Mutating a nanobody against a MoaD/ThiS family protein

The starting design is a 122-residue nanobody that sits against a MoaD/ThiS family protein from an Anaerolineae bacterium, using all three CDR loops and a little framework. Every structure and outcome here is computed rather than measured, with each effect resting on a model's assessment of the interface.

Target: MAETDSITIRVRLGAGLVPKAGNPRLTVTLDADATVADLVSYLREQEPTLAHKLTVAIPMVAGQHAALSQLLQSGQEVALLMPVAGG

Starting design: QVQLAESGGGLVQAGGSLRLSCAASGRTDRLYTMGWFRQAPGKERDFVAGIDLYDGSTYYADSVKGRFTITRDNYKNTLYLQMDSLKPEDTAVYYCKGSWFSRVIAGFESVWGQGTLVTVSS

Predicted starting complex, target first:
Amino acid sequence: MAETDSITIRVRLGAGLVPKAGNPRLTVTLDADATVADLVSYLREQEPTLAHKLTVAIPMVAGQHAALSQLLQSGQEVALLMPVAGG
Amino acid sequence: QVQLAESGGGLVQAGGSLRLSCAASGRTDRLYTMGWFRQAPGKERDFVAGIDLYDGSTYYADSVKGRFTITRDNYKNTLYLQMDSLKPEDTAVYYCKGSWFSRVIAGFESVWGQGTLVTVSS
């Protein structure tokens, strides 16, 4: 019988998370039932030095702020944007 | 092209201090984070402290907060870890890590130093 498959998420890291030179994109493989929170947790484990920034980053899907509980679908792009200080 | 070289490890009594250094060379302008990790015998490699090279913010594992201080010398491309109030449980090989975004693999890429041994005796 087939096992639960994984999903592949494209992640775009915004300014403040990475150097300005370039718009780096990551490809992340997660369990098929993964949420935005699971994506953020994965990234924090991969780069602990950025964990604080990743915790406060605003996840965006299809141009809209995504809830941490939102389920991800394979092939989606999630942008992580640093909030503007003070507004 | 980025090379990291740690130094400053040694044997020290509990309660003592050591300062580790990590000299970065090569294409160091690509680095966006640097940090220290440690690995005790039979354990996984654990995060100790890191610094965001873009804005200078620092992060520490709970086990070392208040005892360890990470700093960077902007002129020498050298990362330091000041370790105070050392405990026997701090005994480990300490590794320097540098990270950047790789356009070749479209992901986080990193380099590790060779490690420097810190032994804290009771």

Numbering runs sequentially along each chain, without an antibody scheme. The binder's T33, K97 and S99 make polar contacts with the target's E47, while binder F47, T33 and Y59 lie along the target loop from P48 to L50. In CDR2, D52 and D55 form salt bridges with target K53. Binder Y32 rests on target P19, and F101 and F108 of CDR3 cover the area around target L26. Each trial mutates the working design, meaning the best binder so far.

1. How is R103S expected to bind relative to the starting design? Likely about as well. This CDR3 arginine only grazes the target's A21 and G22, and serine makes no lasting contact. In this pose there seems little to lose, and the starting design stays in place.

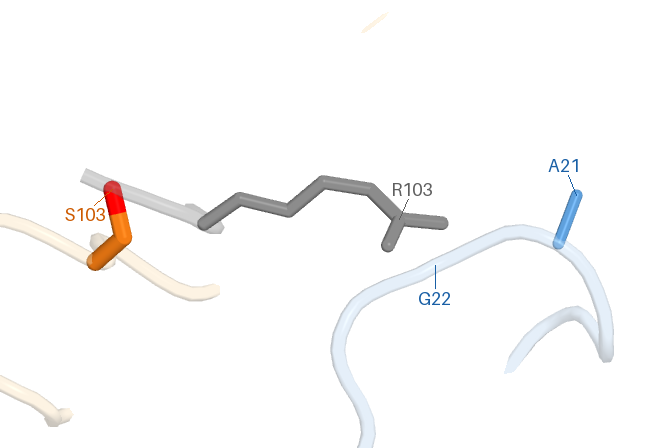
R103S beside target A21 and G22, with the old side chain gray, the new one orange and target residues blue. Here and below, any dashes link polar atoms that lie close in one sampled model; only those that persist from model to model count as bonds in the text.

2. Is predicted binding lower or higher after R103N? Neither; it is essentially the same. Asparagine hydrogen bonds to the backbone of target R25, and binder K97 gains a bond to the backbone of target Q46. New hydrogen bonds need not pay, perhaps because they replace bonds to water. The mutation is not kept.

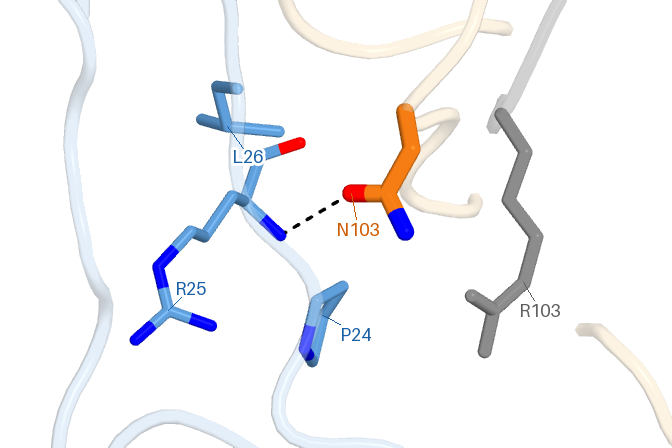
R103N near target P24, R25 and L26, with the old binder laid onto the new pose.

3. Does Y59L sacrifice binding strength? No, predicted strength improves. The CDR2 tyrosine lies against target T49 and H52, whereas leucine keeps only T49. Elsewhere, binder Y54 settles against target K20. A smaller side chain may let CDR2 sit more comfortably, and Y59L enters the working design.

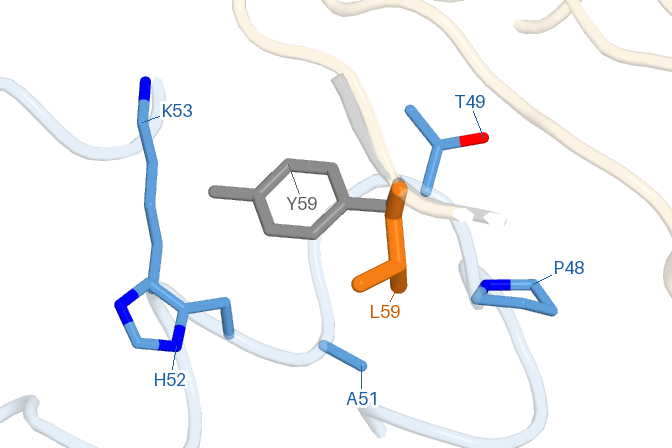
Y59L with target P48, T49, A51, H52 and K53.

4. What's the predicted verdict on Y32D? Favorable: stronger binding. The CDR1 tyrosine, by now resting on target L50, gives way to an aspartate that merely brushes V18 and K20. The binder's L31 backbone gains a hydrogen bond to target K20, S57 gains one to target H52, and F108 shifts from target L26 to V18. Binder Y54 leaves K20, and A106 loses its backbone bond to target T27. The benefit plausibly comes from this resettling more than from any direct contact of the aspartate. Y32D is carried forward.

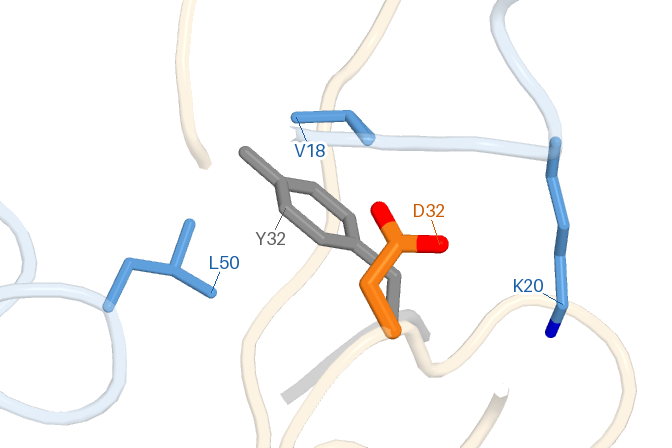
Y32D with target V18, K20 and L50.

5. How should T33L with F108R compare with the working design? Binding is likely much impaired, and the model cannot place the binder with confidence. Beforehand, T33 in CDR1 lies on target T49 and L50, and F108 in CDR3 nestles among target L13, V18, E47 and L50. Arginine would bring charge into a mostly hydrophobic patch, and leucine might crowd the loop, but either could be responsible. Both are dropped.

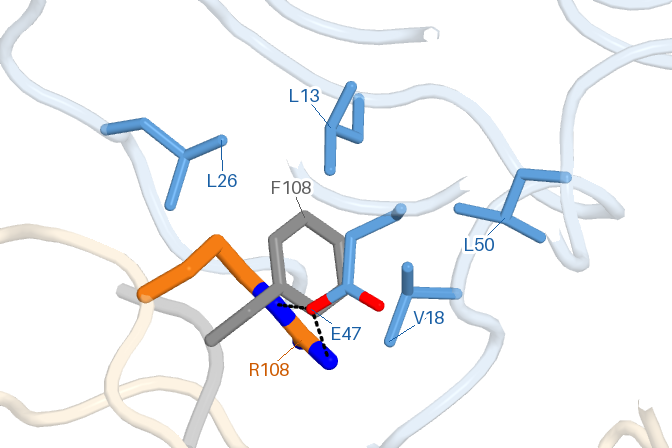
F108R among target L13, V18, L26, E47 and L50.

6. Is modelled binding lower or higher after I51N and Y54D together? Higher. Both lie in CDR2, where position 51 hardly reaches target T49 before or after. At 54, aspartate keeps the tyrosine's contact with target P19 and adds a salt bridge to K53. Binder L59 takes up contact with target T49 as F47 leaves it, and S57 loses its bond to target H52. The salt bridge is an attractive explanation, though this trial cannot separate the mutations. Both are kept.

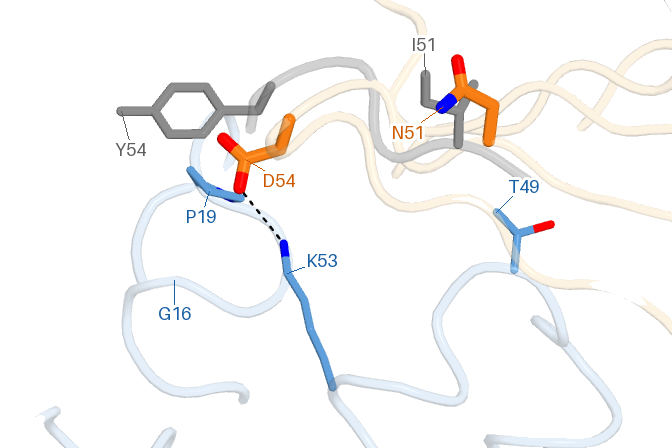
Y54D and I51N with target G16, P19, T49 and K53.

7. Does G107D cost binding strength? No, it is predicted to add some. Glycine and aspartate alike only skim target L26 from CDR3, so the contacts do not explain the gain. G107D joins the working design.

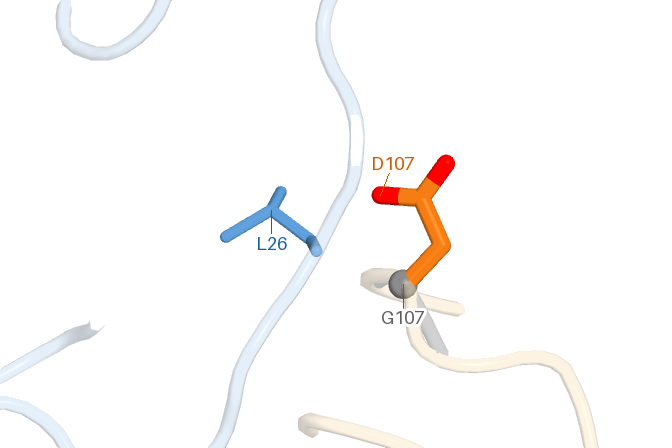
G107D beside target L26.

8. What's the computed verdict on D52N? Unfavorable: much weaker binding. The binder's D52, in CDR2, lies against target H52, hydrogen bonds to it and forms a salt bridge with K53. Asparagine, similar in size but uncharged, only brushes target T49, L50 and K53. Binder D55 picks up a bridge to K53, but it and S57 lose target H52, and F101 loses target L13. The charge appears to hold this region together, so D52 stays.

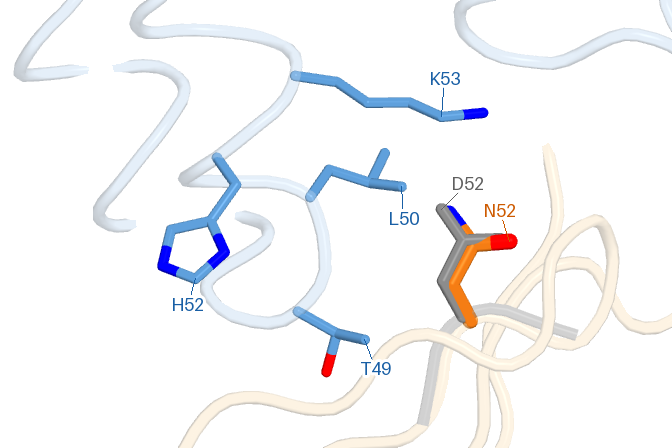
D52N with target T49, L50, H52 and K53.

9. What should we expect from D52F relative to the working design? Binding is likely far poorer, and no reliable pose emerges. Phenylalanine can reproduce neither the hydrogen bond to target H52 nor the salt bridge to K53, and its ring may be too bulky as well. The mutation is set aside.

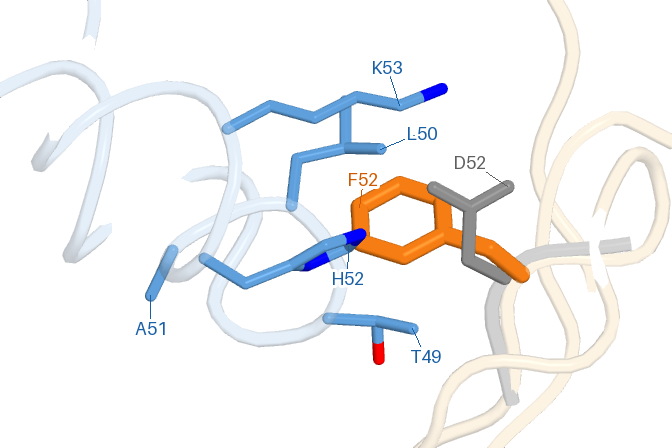
D52F near target T49, L50, A51, H52 and K53, with the variant laid onto the earlier design's pose.

10. Is expected binding lower or higher after D55K? Much lower. This CDR2 aspartate hydrogen bonds to target H52, while lysine finds no stable partner. Binder D52 also loses its hold on that histidine, although F47 regains target T49. A positive charge near target K53 probably unsettles the acidic loop. D55 is retained.

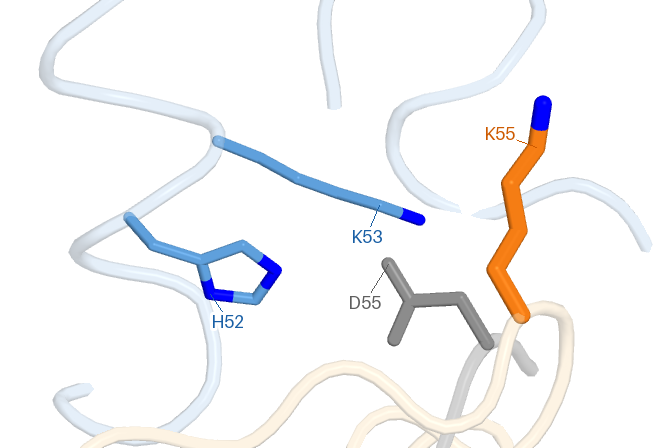
D55K with target H52 and K53.

11. Does D54Y give up binding strength? Yes, a great deal, the model predicts. The restored tyrosine still touches target P19 but cannot form the salt bridge to K53. Binder D55 takes up a bridge to that lysine and F47 reaches target T49, yet D52 and D55 both lose target H52. Because N51 is still present, this reversal isolates the value of D54 and suggests that it drove the gain in trial 6. D54 stays.

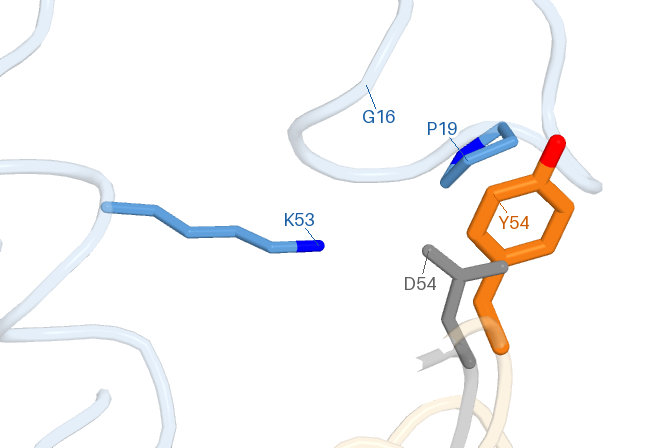
D54Y with target G16, P19 and K53.

12. What's the modelled verdict on N51S with R103G? Unfavorable: far weaker binding, with no trustworthy placement of the binder. N51 scarcely meets target T49, but R103 now lies on target A21 and hydrogen bonds to its backbone. Glycine would remove that grip and could loosen CDR3. Still, position 103 tolerated serine and asparagine in the starting design, and N51S might disturb CDR2, so the cause remains open. Neither is kept.

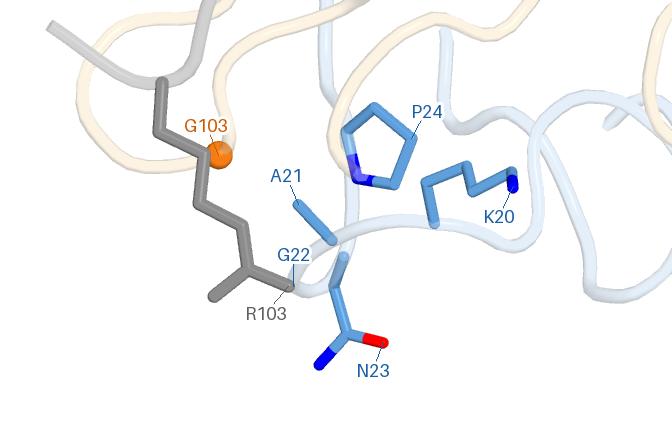
R103G with target K20, A21, G22, N23 and P24.

13. Where is R30Y expected to stand against the working design? Likely level with it. Arginine and tyrosine both make only glancing contact with target K20, which suggests that this CDR1 side chain contributes little. The working design is unchanged.

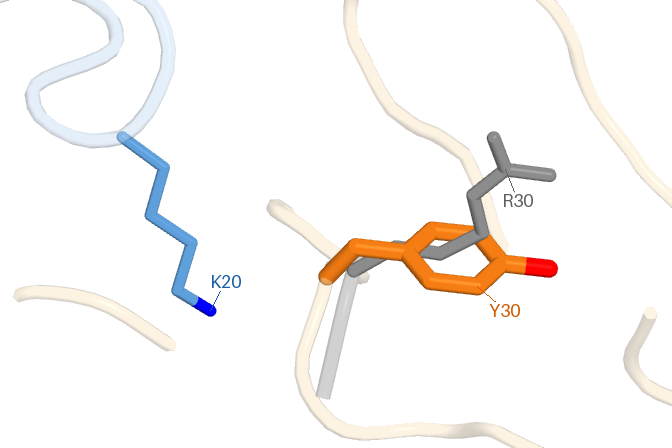
R30Y beside target K20.

14. Is computed binding lower or higher after S99W and F108K? Far lower, and the pose becomes uncertain. In the working design's CDR3, S99 hydrogen bonds to target E47, and F108 contacts target L13, V18, L26, E47 and L50. Tryptophan puts great bulk in place of a small hydroxyl, while lysine puts charge against hydrophobic residues. This echoes trial 5, but again F108 is not changed alone. Both mutations are discarded.

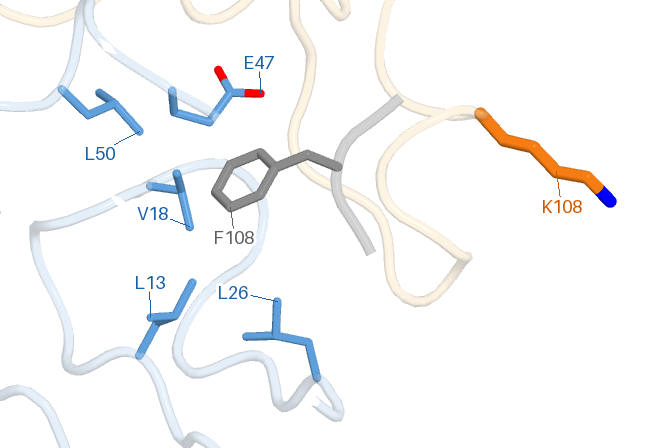
F108K among target L13, V18, L26, E47 and L50, with the variant laid onto the earlier design's pose.

15. Does D52E sacrifice binding strength? Yes, the predicted loss is large. Glutamate keeps the salt bridge to target K53, but lies against L50 and K53 instead of engaging H52. Binder D55 and S57 lose that histidine too. D55 replaces D54 in bridging to K53, and binder F47 gains target T49. Taken with asparagine and phenylalanine, this suggests that the position needs both a negative charge and a short reach. D52 remains.

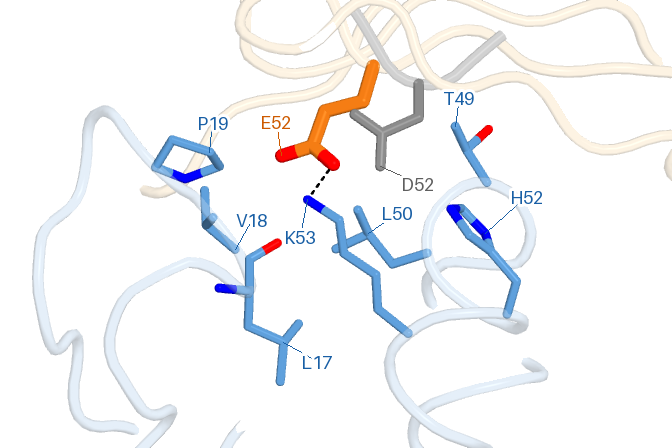
D52E with target L17, V18, P19, T49, L50, H52 and K53.

16. What's the predicted verdict on L59T? Indifferent: no real change. Leucine now rests on target A51, whereas threonine lightly touches P48, T49 and H52. Since both are smaller than tyrosine, the earlier gain may owe more to shedding bulk than to a particular leucine contact. L59 stays.

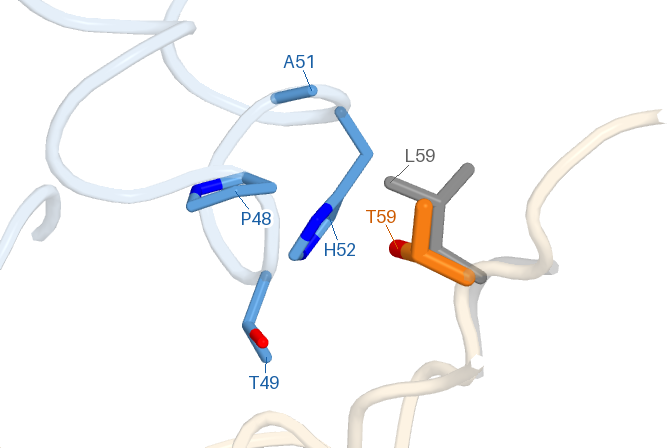
L59T with target P48, T49, A51 and H52.

The best design overall is the one reached in trial 7, carrying Y32D, I51N, Y54D, Y59L and G107D. It is predicted to bind far better than the start, and its modelled interface is a confident one.

Final design: QVQLAESGGGLVQAGGSLRLSCAASGRTDRLDTMGWFRQAPGKERDFVAGNDLDDGSTLYADSVKGRFTITRDNYKNTLYLQMDSLKPEDTAVYYCKGSWFSRVIADFESVWGQGTLVTVSS

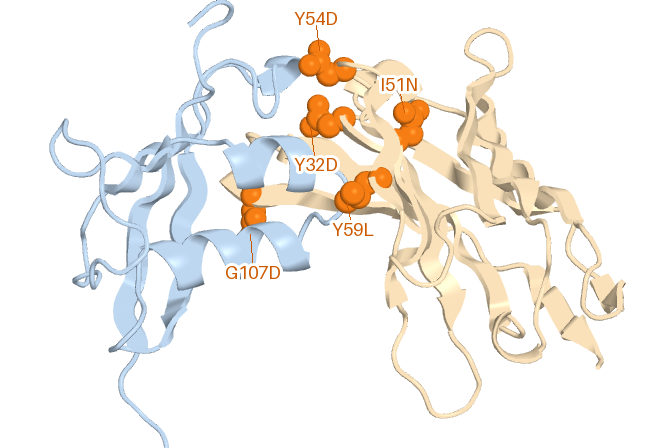
The whole final complex, with the target pale blue, the binder pale orange and side chains that differ from the start as orange spheres.

So what does this target want? Most clearly, the predictions favor an acidic CDR2 facing the target's H52 and K53. Binder D52 engages both, D54 pairs with K53, and D55 hydrogen bonds to H52. They disfavor a neutral, bulky or longer side chain at 52, tyrosine at 54 and lysine at 55. Keeping a salt bridge to K53 does not appear sufficient when the hold on H52 is lost.

The favored design also lays the aromatic rings of F101 and F108 on the hydrophobic surface around target L13 and L26. It keeps small hydroxyl side chains at 33, against target T49 and L50, and at 99, bonded to target E47, while R103 holds the backbone of target A21. Positive charge at 108, added bulk at 33 or 99 and glycine at 103 look risky, though the evidence comes only from paired mutations. Binder F37 and F47 on target P48, and the CDR1 backbone bonds to target K20, round out the interface.

Finally, the predictions favor aspartate over tyrosine at 32, a modest side chain such as leucine or threonine at 59, and aspartate at 107 for reasons the contacts leave unclear. Position 30 appears to accept arginine or tyrosine equally.